Mutating a minibinder against a bacterial nuclear transport factor 2 family protein

Target, a nuclear transport factor 2 family protein from bacteria: MSDVASQLFEREAIRELIARVGRLLDTKDFAAVIASFAEPGSYVLRAYSPEIGKEMIWMSVKRAELLRLLKESAEHVHDLADRTHQITVDQISLEKGEALARSTFSVFRTDMKGQSDLFAVGHYEDRLVKNGDTWLIDSRTVRLHTRMFTVPTPLPL

Starting minibinder: MKLRENSVLAHVPDWALAIELERGDKVVEVWWNKEDEDLANVVYYEGDKAIKMQITTRRRARRIARRLEREGYEVEVTPFER

Here is the predicted structure of the unmutated complex.
């Protein structure tokens, strides 16, 4: 397999992983979301404050705590609306068993009456590692553009 | 406090409840981030249902709290360990 073909295969695998995690979040398959992360795995949620000109860390957790938060947030808030992630992988930098990926996302919320609204916008910065034949997220930073939520839920995006 | 059990941030350890404002069935919680001294989260309730959440600065959150107090909200401040 040529180096070009091998790189294309790995890039496609990474794109599929990133898209799959969005779908798994949407279907609330939290065990599968966590299975997409390497151990110990990190997840950081940041929001930029124009007022003070700096990024603020909203949440910073490891893989095990992320699973707990996903489950408790879903139970605690009890939002019956559907969410749909739309994700575009903007850039992948691939090097020997590791990768960096930047993706832009929009999350739509569809309520029980069928009305769909924009819920959140931001981007992911992912560090990925390959374990055997499988790519896993070693570190995800979520950079939120949205800072106001009309249905409060601390569910990881 | 009754809303402690229904608070949307109660299970997220990064946040500490700092100010609670009440007027009738409306409640507003102001939370400080334990690690970022500039960061606040403001959560709005009607009855026991959370209807809005805003990630913002502590300065803006204090402005919101003062405005709500002027509008007749009762204010309870909880000591916050930094």
């Amino acid at each position: 397999m040529s180096d070009v073909a091998s790189q294309l295969f790995e890039r496609e695998a990474i794109r599929e992983l990133i898209a799959r995690v969005g779908r798994l979040l949407d279907t609330k398959d939290f065990a599968a979301v966590i299975a997409s992360f390497a151990e110990p795995g990190s997840y950081v949620l940041r929001a930029y404050s124009p007022e003070i000109g700096k990024e603020m860390i909203w949440m910073s957790v490891k893989r095990a705590e992320l699973l707990r938060l996903l489950k408790e947030s879903a139970e605690h808030v009890h939002d019956l609306a559907d969410r749909t992630h739309q994700i575009t992988v903007d850039q992948i930098s691939l090097e020997k068993g590791e990768a960096l990926a930047r993706s832009t996302f929009s999350v739509f919320r569809t309520d029980m009456k069928g009305q769909s609204d924009l819920f959140a916008v931001g981007h992911y910065e992912d560090r990925l590692v390959k374990n055997g034949d499988t790519w896993l997220i070693d570190s995800r930073t979520v950079r939120l553009h949205t800072r106001m939520f009309t249905v409060p839920t601390p569910l990881p995006l | 406090m009754k809303l402690r059990e229904n608070s949307v941030l109660a299970h997220v350890p990064d946040w500490a409840l700092a100010i609670e404002l009440e007027r009738g069935d409306k409640v507003v919680e102001v939370w400080w981030n334990k690690e970022d001294e500039d960061l606040a989260n403001v959560v709005y309730y009607e009855g026991d249902k959370a209807i809005k959440m805003q990630i913002t600065t502590r300065r803006r959150a204090r402005r919101i709290a003062r405005r709500l107090e002027r509008e007749g909200y009762e204010v309870e401040v909880t000591p916050f360990e930094r």

All structures and effects described here were computed, and none was measured by experiment.

Round 1. When D to N at position 36 and T to Q at position 57 were modeled in the binder, the complex was destabilized. Binder D36 had formed a salt bridge with target K54, while T57 had hydrogen-bonded to target E51 and rested against I52. The variant could not be placed reliably, so the lost charge and the longer side chain were only suspects. The starting sequence remained the working design.

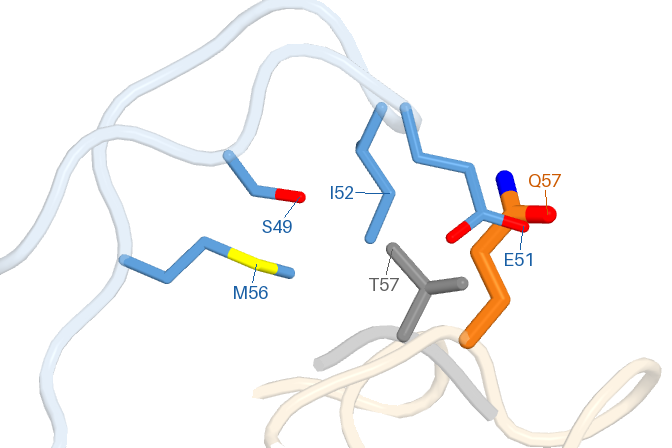
T to Q at binder position 57, with the old side chain gray, the new one orange, and target S49, E51, I52 and M56 blue. Dashes in these pictures mark polar contacts in a single prediction; the text counts only contacts that most of the models share.

Round 2. The binding prediction for N to D at position 6 with V to A at position 43 was a large loss. Binder N6 had only grazed target H76, whereas V43, on strand 3, had packed against target P152. No dependable pose emerged, though alanine may have been too short to cover the proline ring.

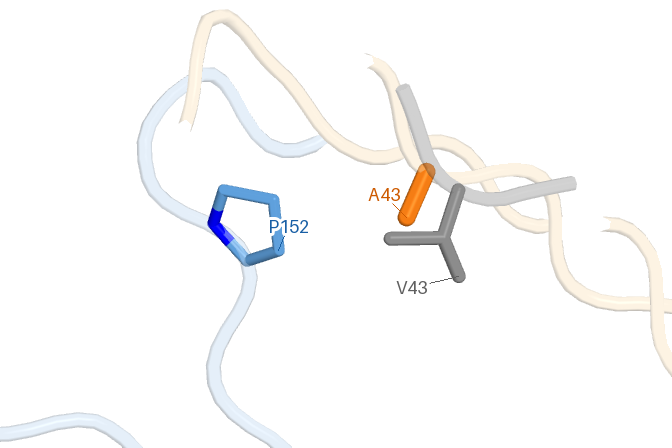
V to A at binder position 43 beside target P152, with the variant laid onto the earlier pose.

Round 3. The binder was modified through N to H at position 6 and A to I at position 50, and its predicted affinity fell sharply. Binder A50 had also touched target P152, perhaps leaving no room for a branched side chain. With the new placement uncertain, neither mutation could be singled out.

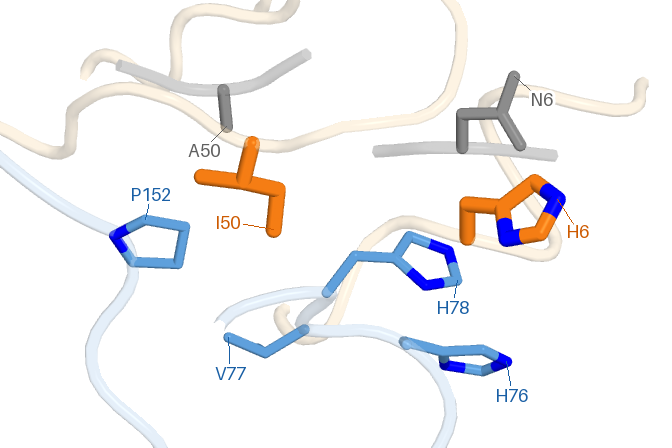
A to I at binder position 50 and N to H at position 6, with target H76, V77, H78 and P152.

Round 4. With L to F at position 9 and L to M at position 39, predicted affinity improved greatly over the working design. Binder F9 kept the leucine's contact with target W58 and also reached P154. On strand 3, binder M39 lay against target M56 and W58 as its predecessor had. Elsewhere, binder D36 gained packing with target M56, and binder I55 with target A47. A broader ring and a more flexible chain plausibly fitted this hydrophobic surface better, and both were carried forward.

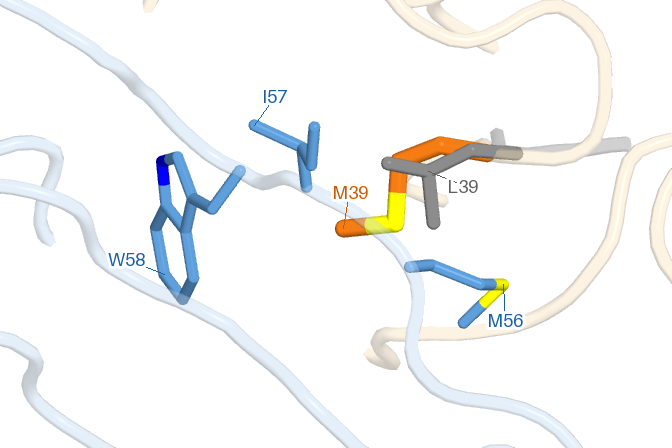
L to M at binder position 39, with target M56, I57 and W58.

Round 5. Compared with the working design, the binder carrying N to F at position 33 and K to R at position 52 showed a loss of predicted affinity. Binder N33 had hydrogen-bonded to the target backbone at I57 and W58, where phenylalanine could only pack. Binder R52 met target M148 just as lysine had, so the missing hydrogen bonds seemed the likelier cause.

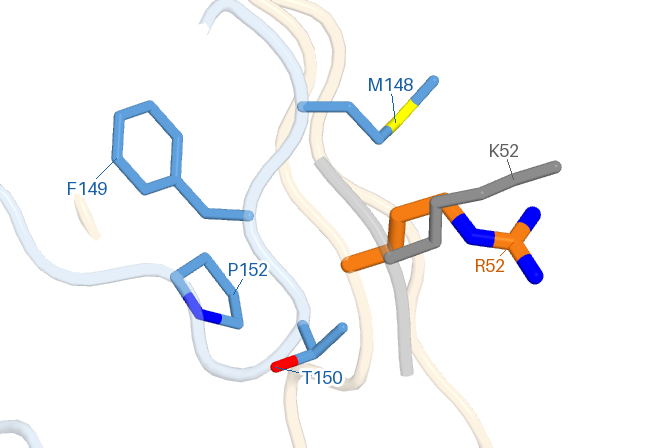
K to R at binder position 52, with target M148, F149, T150 and P152.

Round 6. The computed effect of I to L at position 55 and R to L at position 60 on binding was negative. Binder L55 preserved the main-chain hydrogen bond to target R147 and the packing with W58 and F149, but no longer reached A47. Binder L60 merely leaned on target E51, where arginine had made a salt bridge. This pair alone could not show which change mattered.

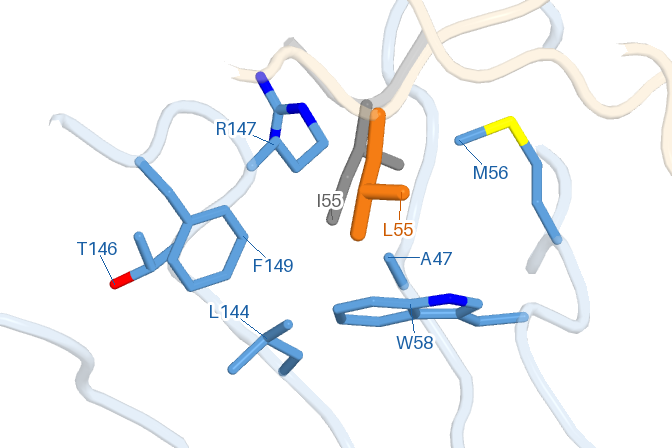
I to L at binder position 55, with target A47, W58, R147 and F149.

Round 7. When D to P at position 38 and R to A at position 63 were modeled, the complex became less stable. Binder P38 still touched target I52 but gave up the packing and salt bridge with K54. Binder R63 had only brushed target E51, and alanine made no lasting contact. Removing charges that complemented the target probably accounted for the decline.

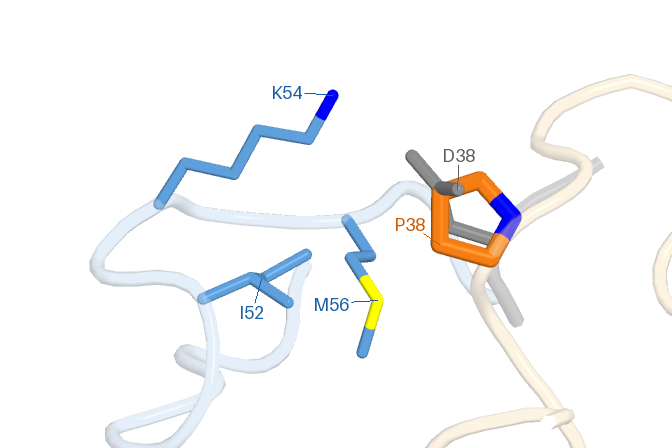
D to P at binder position 38, with target I52, K54 and M56.

Round 8. The prediction for V to I at position 12 with T to H at position 57 was a large loss of binding. Binder I12 packed more fully than valine, meeting target M59, L69 and P154. Binder H57, however, lost the hydrogen bond to target E51 while staying against I52, and binder I55 slipped off target A47. The small hydroxyl may have suited that spot better than a bulky ring.

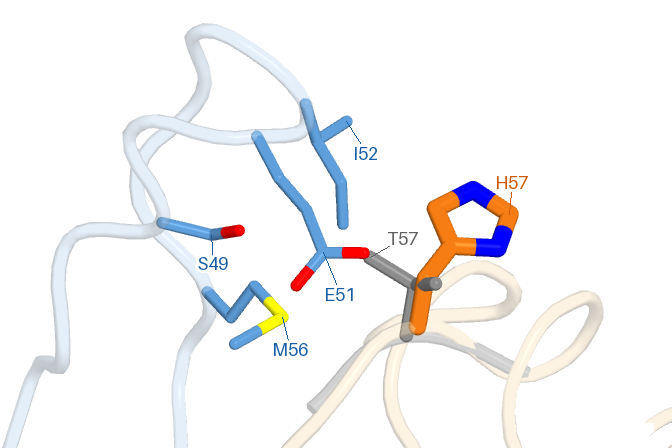
T to H at binder position 57, with target S49, E51, I52 and M56.

Round 9. The binder was altered by N to Q at position 41 and I to V at position 51, and its predicted affinity fell. Binder Q41 packed against and hydrogen-bonded to target W58, which asparagine had hardly reached. Binder V51, like isoleucine, only skimmed the target loop around T150. The contacts did not explain the loss.

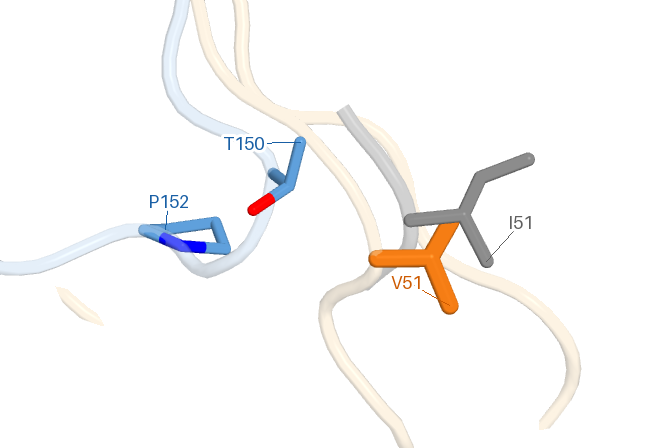
I to V at binder position 51, with target T150 and P152.

Round 10. With K to R at position 52 and Q to N at position 54, predicted affinity improved over the working design. Both strand 4 residues lay against target M148 before and after, giving no clear local explanation. Farther off, binder V12 gained target L69 and binder M39 gained target I57, while binder I55 lost target A47, which suggested a subtle reseating. Both mutations were kept.

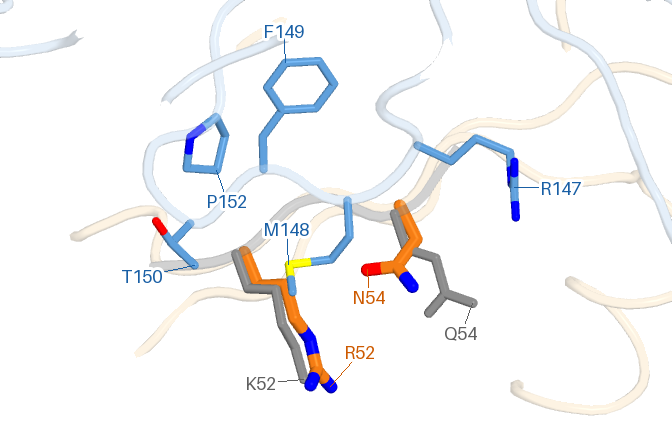
K to R at binder position 52 and Q to N at position 54, with target R147, M148, F149, T150 and P152.

Round 11. Relative to the working design, the binder carrying E to D at position 35 and I to F at position 55 showed a severe loss of predicted affinity. Binder E35 had been peripheral, but I55 had nestled among target W58, R147 and F149. The model found no convincing pose. A phenyl ring might have crowded that site and disturbed the backbone pairing.

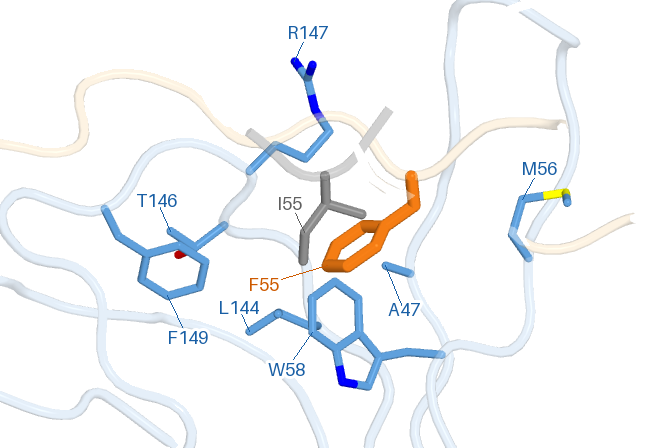
I to F at binder position 55, with target A47, W58, R147 and F149.

Round 12. The predicted effect of N to S at position 41 and R to E at position 63 on binding was negative. Binder S41 gained a hydrogen bond to target W58. Binder R63 had by now formed a salt bridge with target E51, and glutamate, presumably repelled, held no steady contact. Packing of binder F9 and V43 against the target's prolines also disappeared.

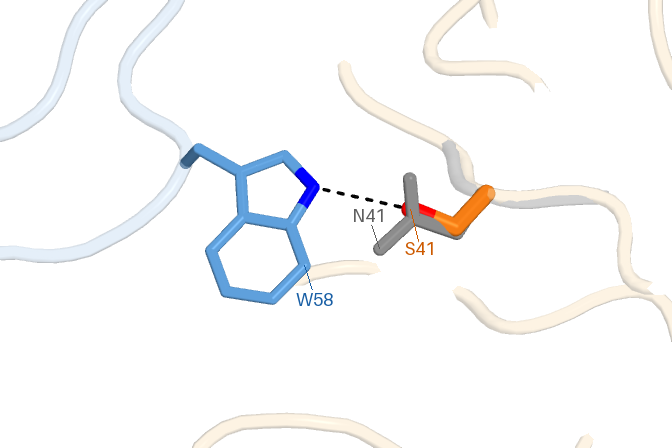
N to S at binder position 41, with target W58.

Round 13. When L to I at position 3 and D to M at position 14 were modeled, the complex was stabilized. Neither residue at binder position 3 engaged the target steadily. Binder D14 had hovered near target S60 and V61, whereas methionine settled against target M59, and this nonpolar contact seemed the likelier contributor. Binder M53 also gained target T153 and binder I55 regained target A47, although binder V12 lost some packing and W15 a hydrogen bond. Both mutations joined the working design.

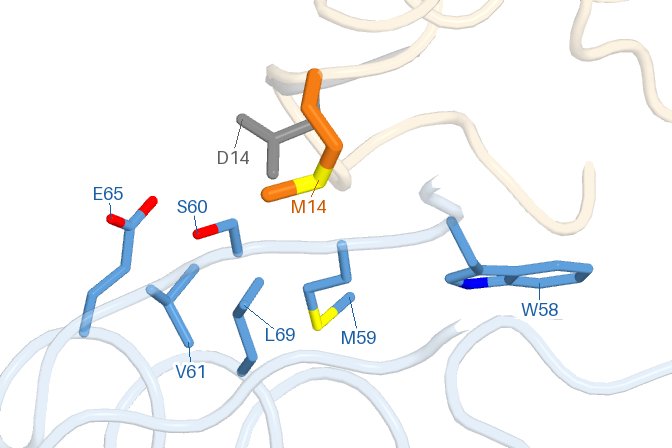
D to M at binder position 14, with target W58, M59, S60, V61 and L69.

Round 14. The binding prediction for N to D at position 33 with I to H at position 55 was a large loss. The variant had no trustworthy placement, but chemistry suggested trouble at both sites. Aspartate lacks the amide donor that binder N33 may have offered the target backbone, and histidine would put a polar ring among target A47, W58 and F149.

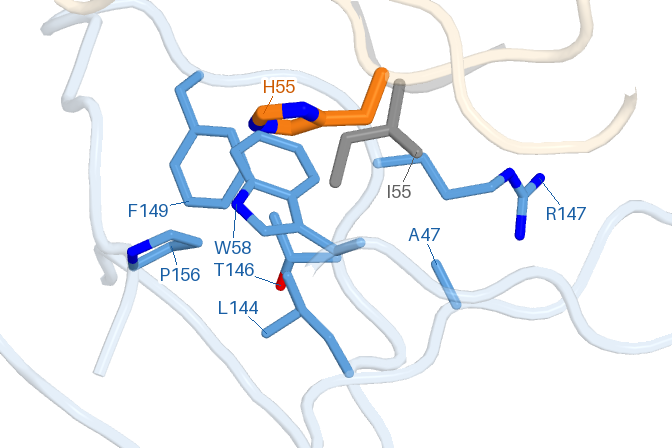
I to H at binder position 55, laid onto the earlier pose, with target A47, W58, R147 and F149.

Round 15. The binder was modified through A to F at position 10 and D to N at position 36, and its predicted affinity dropped steeply. Binder A10 had scarcely met target H76, while D36 had packed against target M56 and I57 and hydrogen-bonded to the I57 backbone. As in round 1, a variant bearing N36 could not be positioned with confidence. That hinted at a role for the carboxylate, though the added ring could also have been responsible.

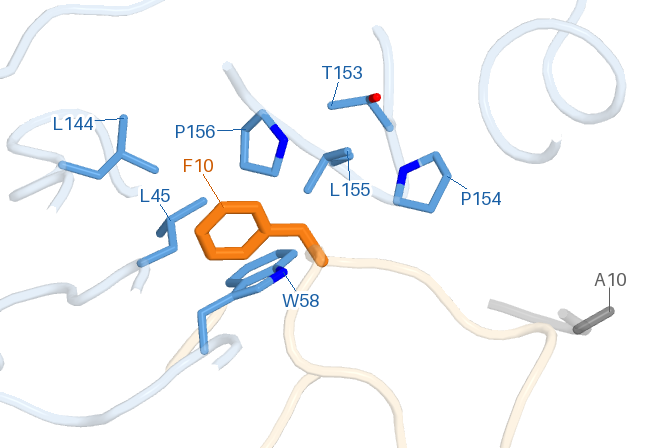
A to F at binder position 10, laid onto the earlier pose, with target W58, T153, P154 and L155.

Round 16. With M to Q at position 53 and R to Q at position 60, predicted affinity was essentially retained. Binder Q53 kept the main-chain hydrogen bond to target F149 and the packing with F149 and P152, losing W58 but hydrogen-bonding to the T153 backbone. Binder Q60 gave up the salt bridge to target E51. The changes either offset each other or mattered little, and neither was adopted.

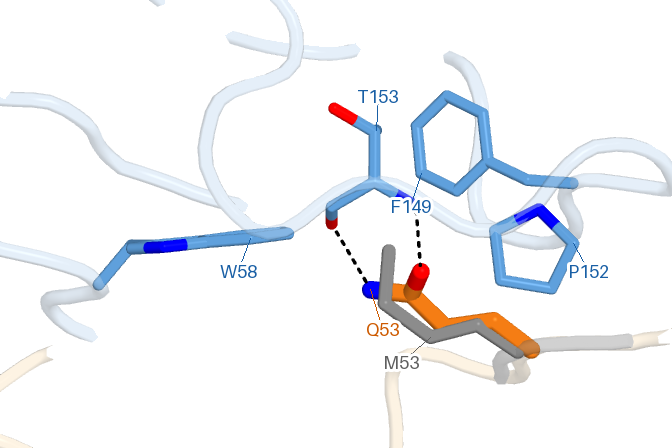
M to Q at binder position 53, with target W58, F149, P152 and T153.

Round 17. Compared with the working design, the binder carrying E to K at position 5 and R to E at position 60 showed about the same predicted affinity. Binder position 5 stayed at the fringe of target H76. Binder E60 replaced the salt bridge to target E51 with a nearby like charge, so that bridge appeared dispensable, shifting suspicion for round 6 toward L55. The working design was left unchanged.

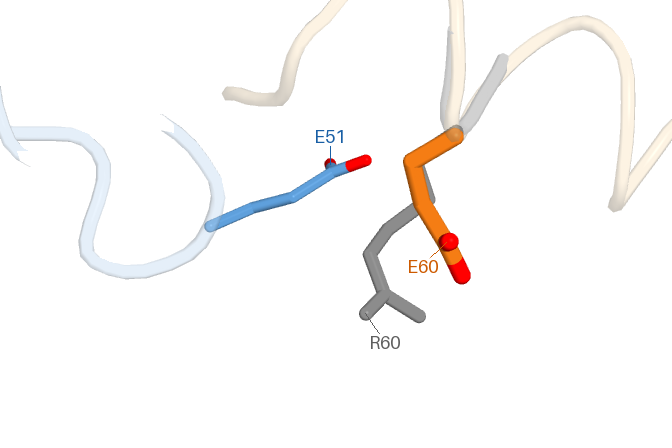
R to E at binder position 60, with target E51.

Round 18. The computed effect of F to R at position 9 and A to I at position 50 on binding was strongly negative. No reliable pose was obtained. Arginine would bring a charge where binder F9 had covered target W58 and P154, and isoleucine may again have crowded target P152, as suspected in round 3.

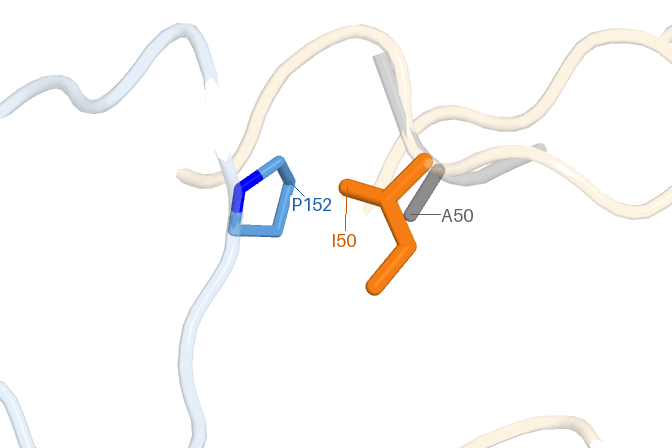
A to I at binder position 50, laid onto the earlier pose, with target P152.

Round 19. When D to Y at position 36 and T to S at position 56 were modeled, the complex was greatly destabilized. Binder Y36 lay against target M59 and S60, abandoning the aspartate's hold on M56 and I57. Binder S56, like threonine, hardly touched the target. Binder S7, V8 and D38 also lost contacts, suggesting that the large ring had shifted the binder. The pair was discarded.

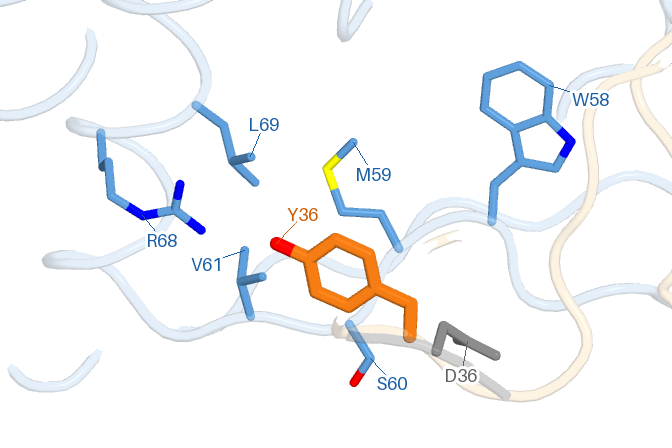
D to Y at binder position 36, with the old binder laid onto the new pose, near target W58, M59, S60 and V61.

The best design was the one from round 13, predicted to bind far better than the start. It carried I3, F9, M14, M39, R52 and N54, and its interface was modeled with confidence.

Final sequence: MKIRENSVFAHVPMWALAIELERGDKVVEVWWNKEDEDMANVVYYEGDKAIRMNITTRRRARRIARRLEREGYEVEVTPFER

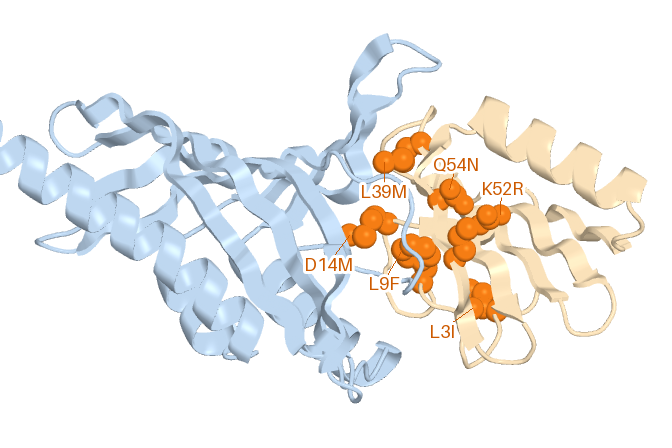
The whole final complex, with the target pale blue, the binder pale orange and side chains that differ from the start as orange spheres.

Because mutations always came in pairs, the preferences of single positions remained inferences. Above all, the predictions favored well-fitted hydrophobic cover for target W58 and its neighbors, supplied by binder F9, W15, M39, M53 and I55, with M14 extending it to target M59. Binder M53 and I55 also paired their backbones with target F149 and R147. Isoleucine was preferred at position 55, where variants bearing leucine, phenylalanine or histidine all fared worse. Binder V43 and a small A50 suited target P152, and binder R52 and N54 together suited target M148.

Around that core, the predictions favored short polar side chains: binder N33 and D36 against the target backbone, binder D38 against target K54, and binder T57 against target E51. Binder R63 seemed worth keeping, whereas position 60 tolerated even a charge reversal and position 53 accepted glutamine. The models argued against extra bulk at binder positions 36, 50 and 57, against charged or polar groups at 9 and 55, and against counting on a new hydrogen bond from position 41 to target W58 to improve binding.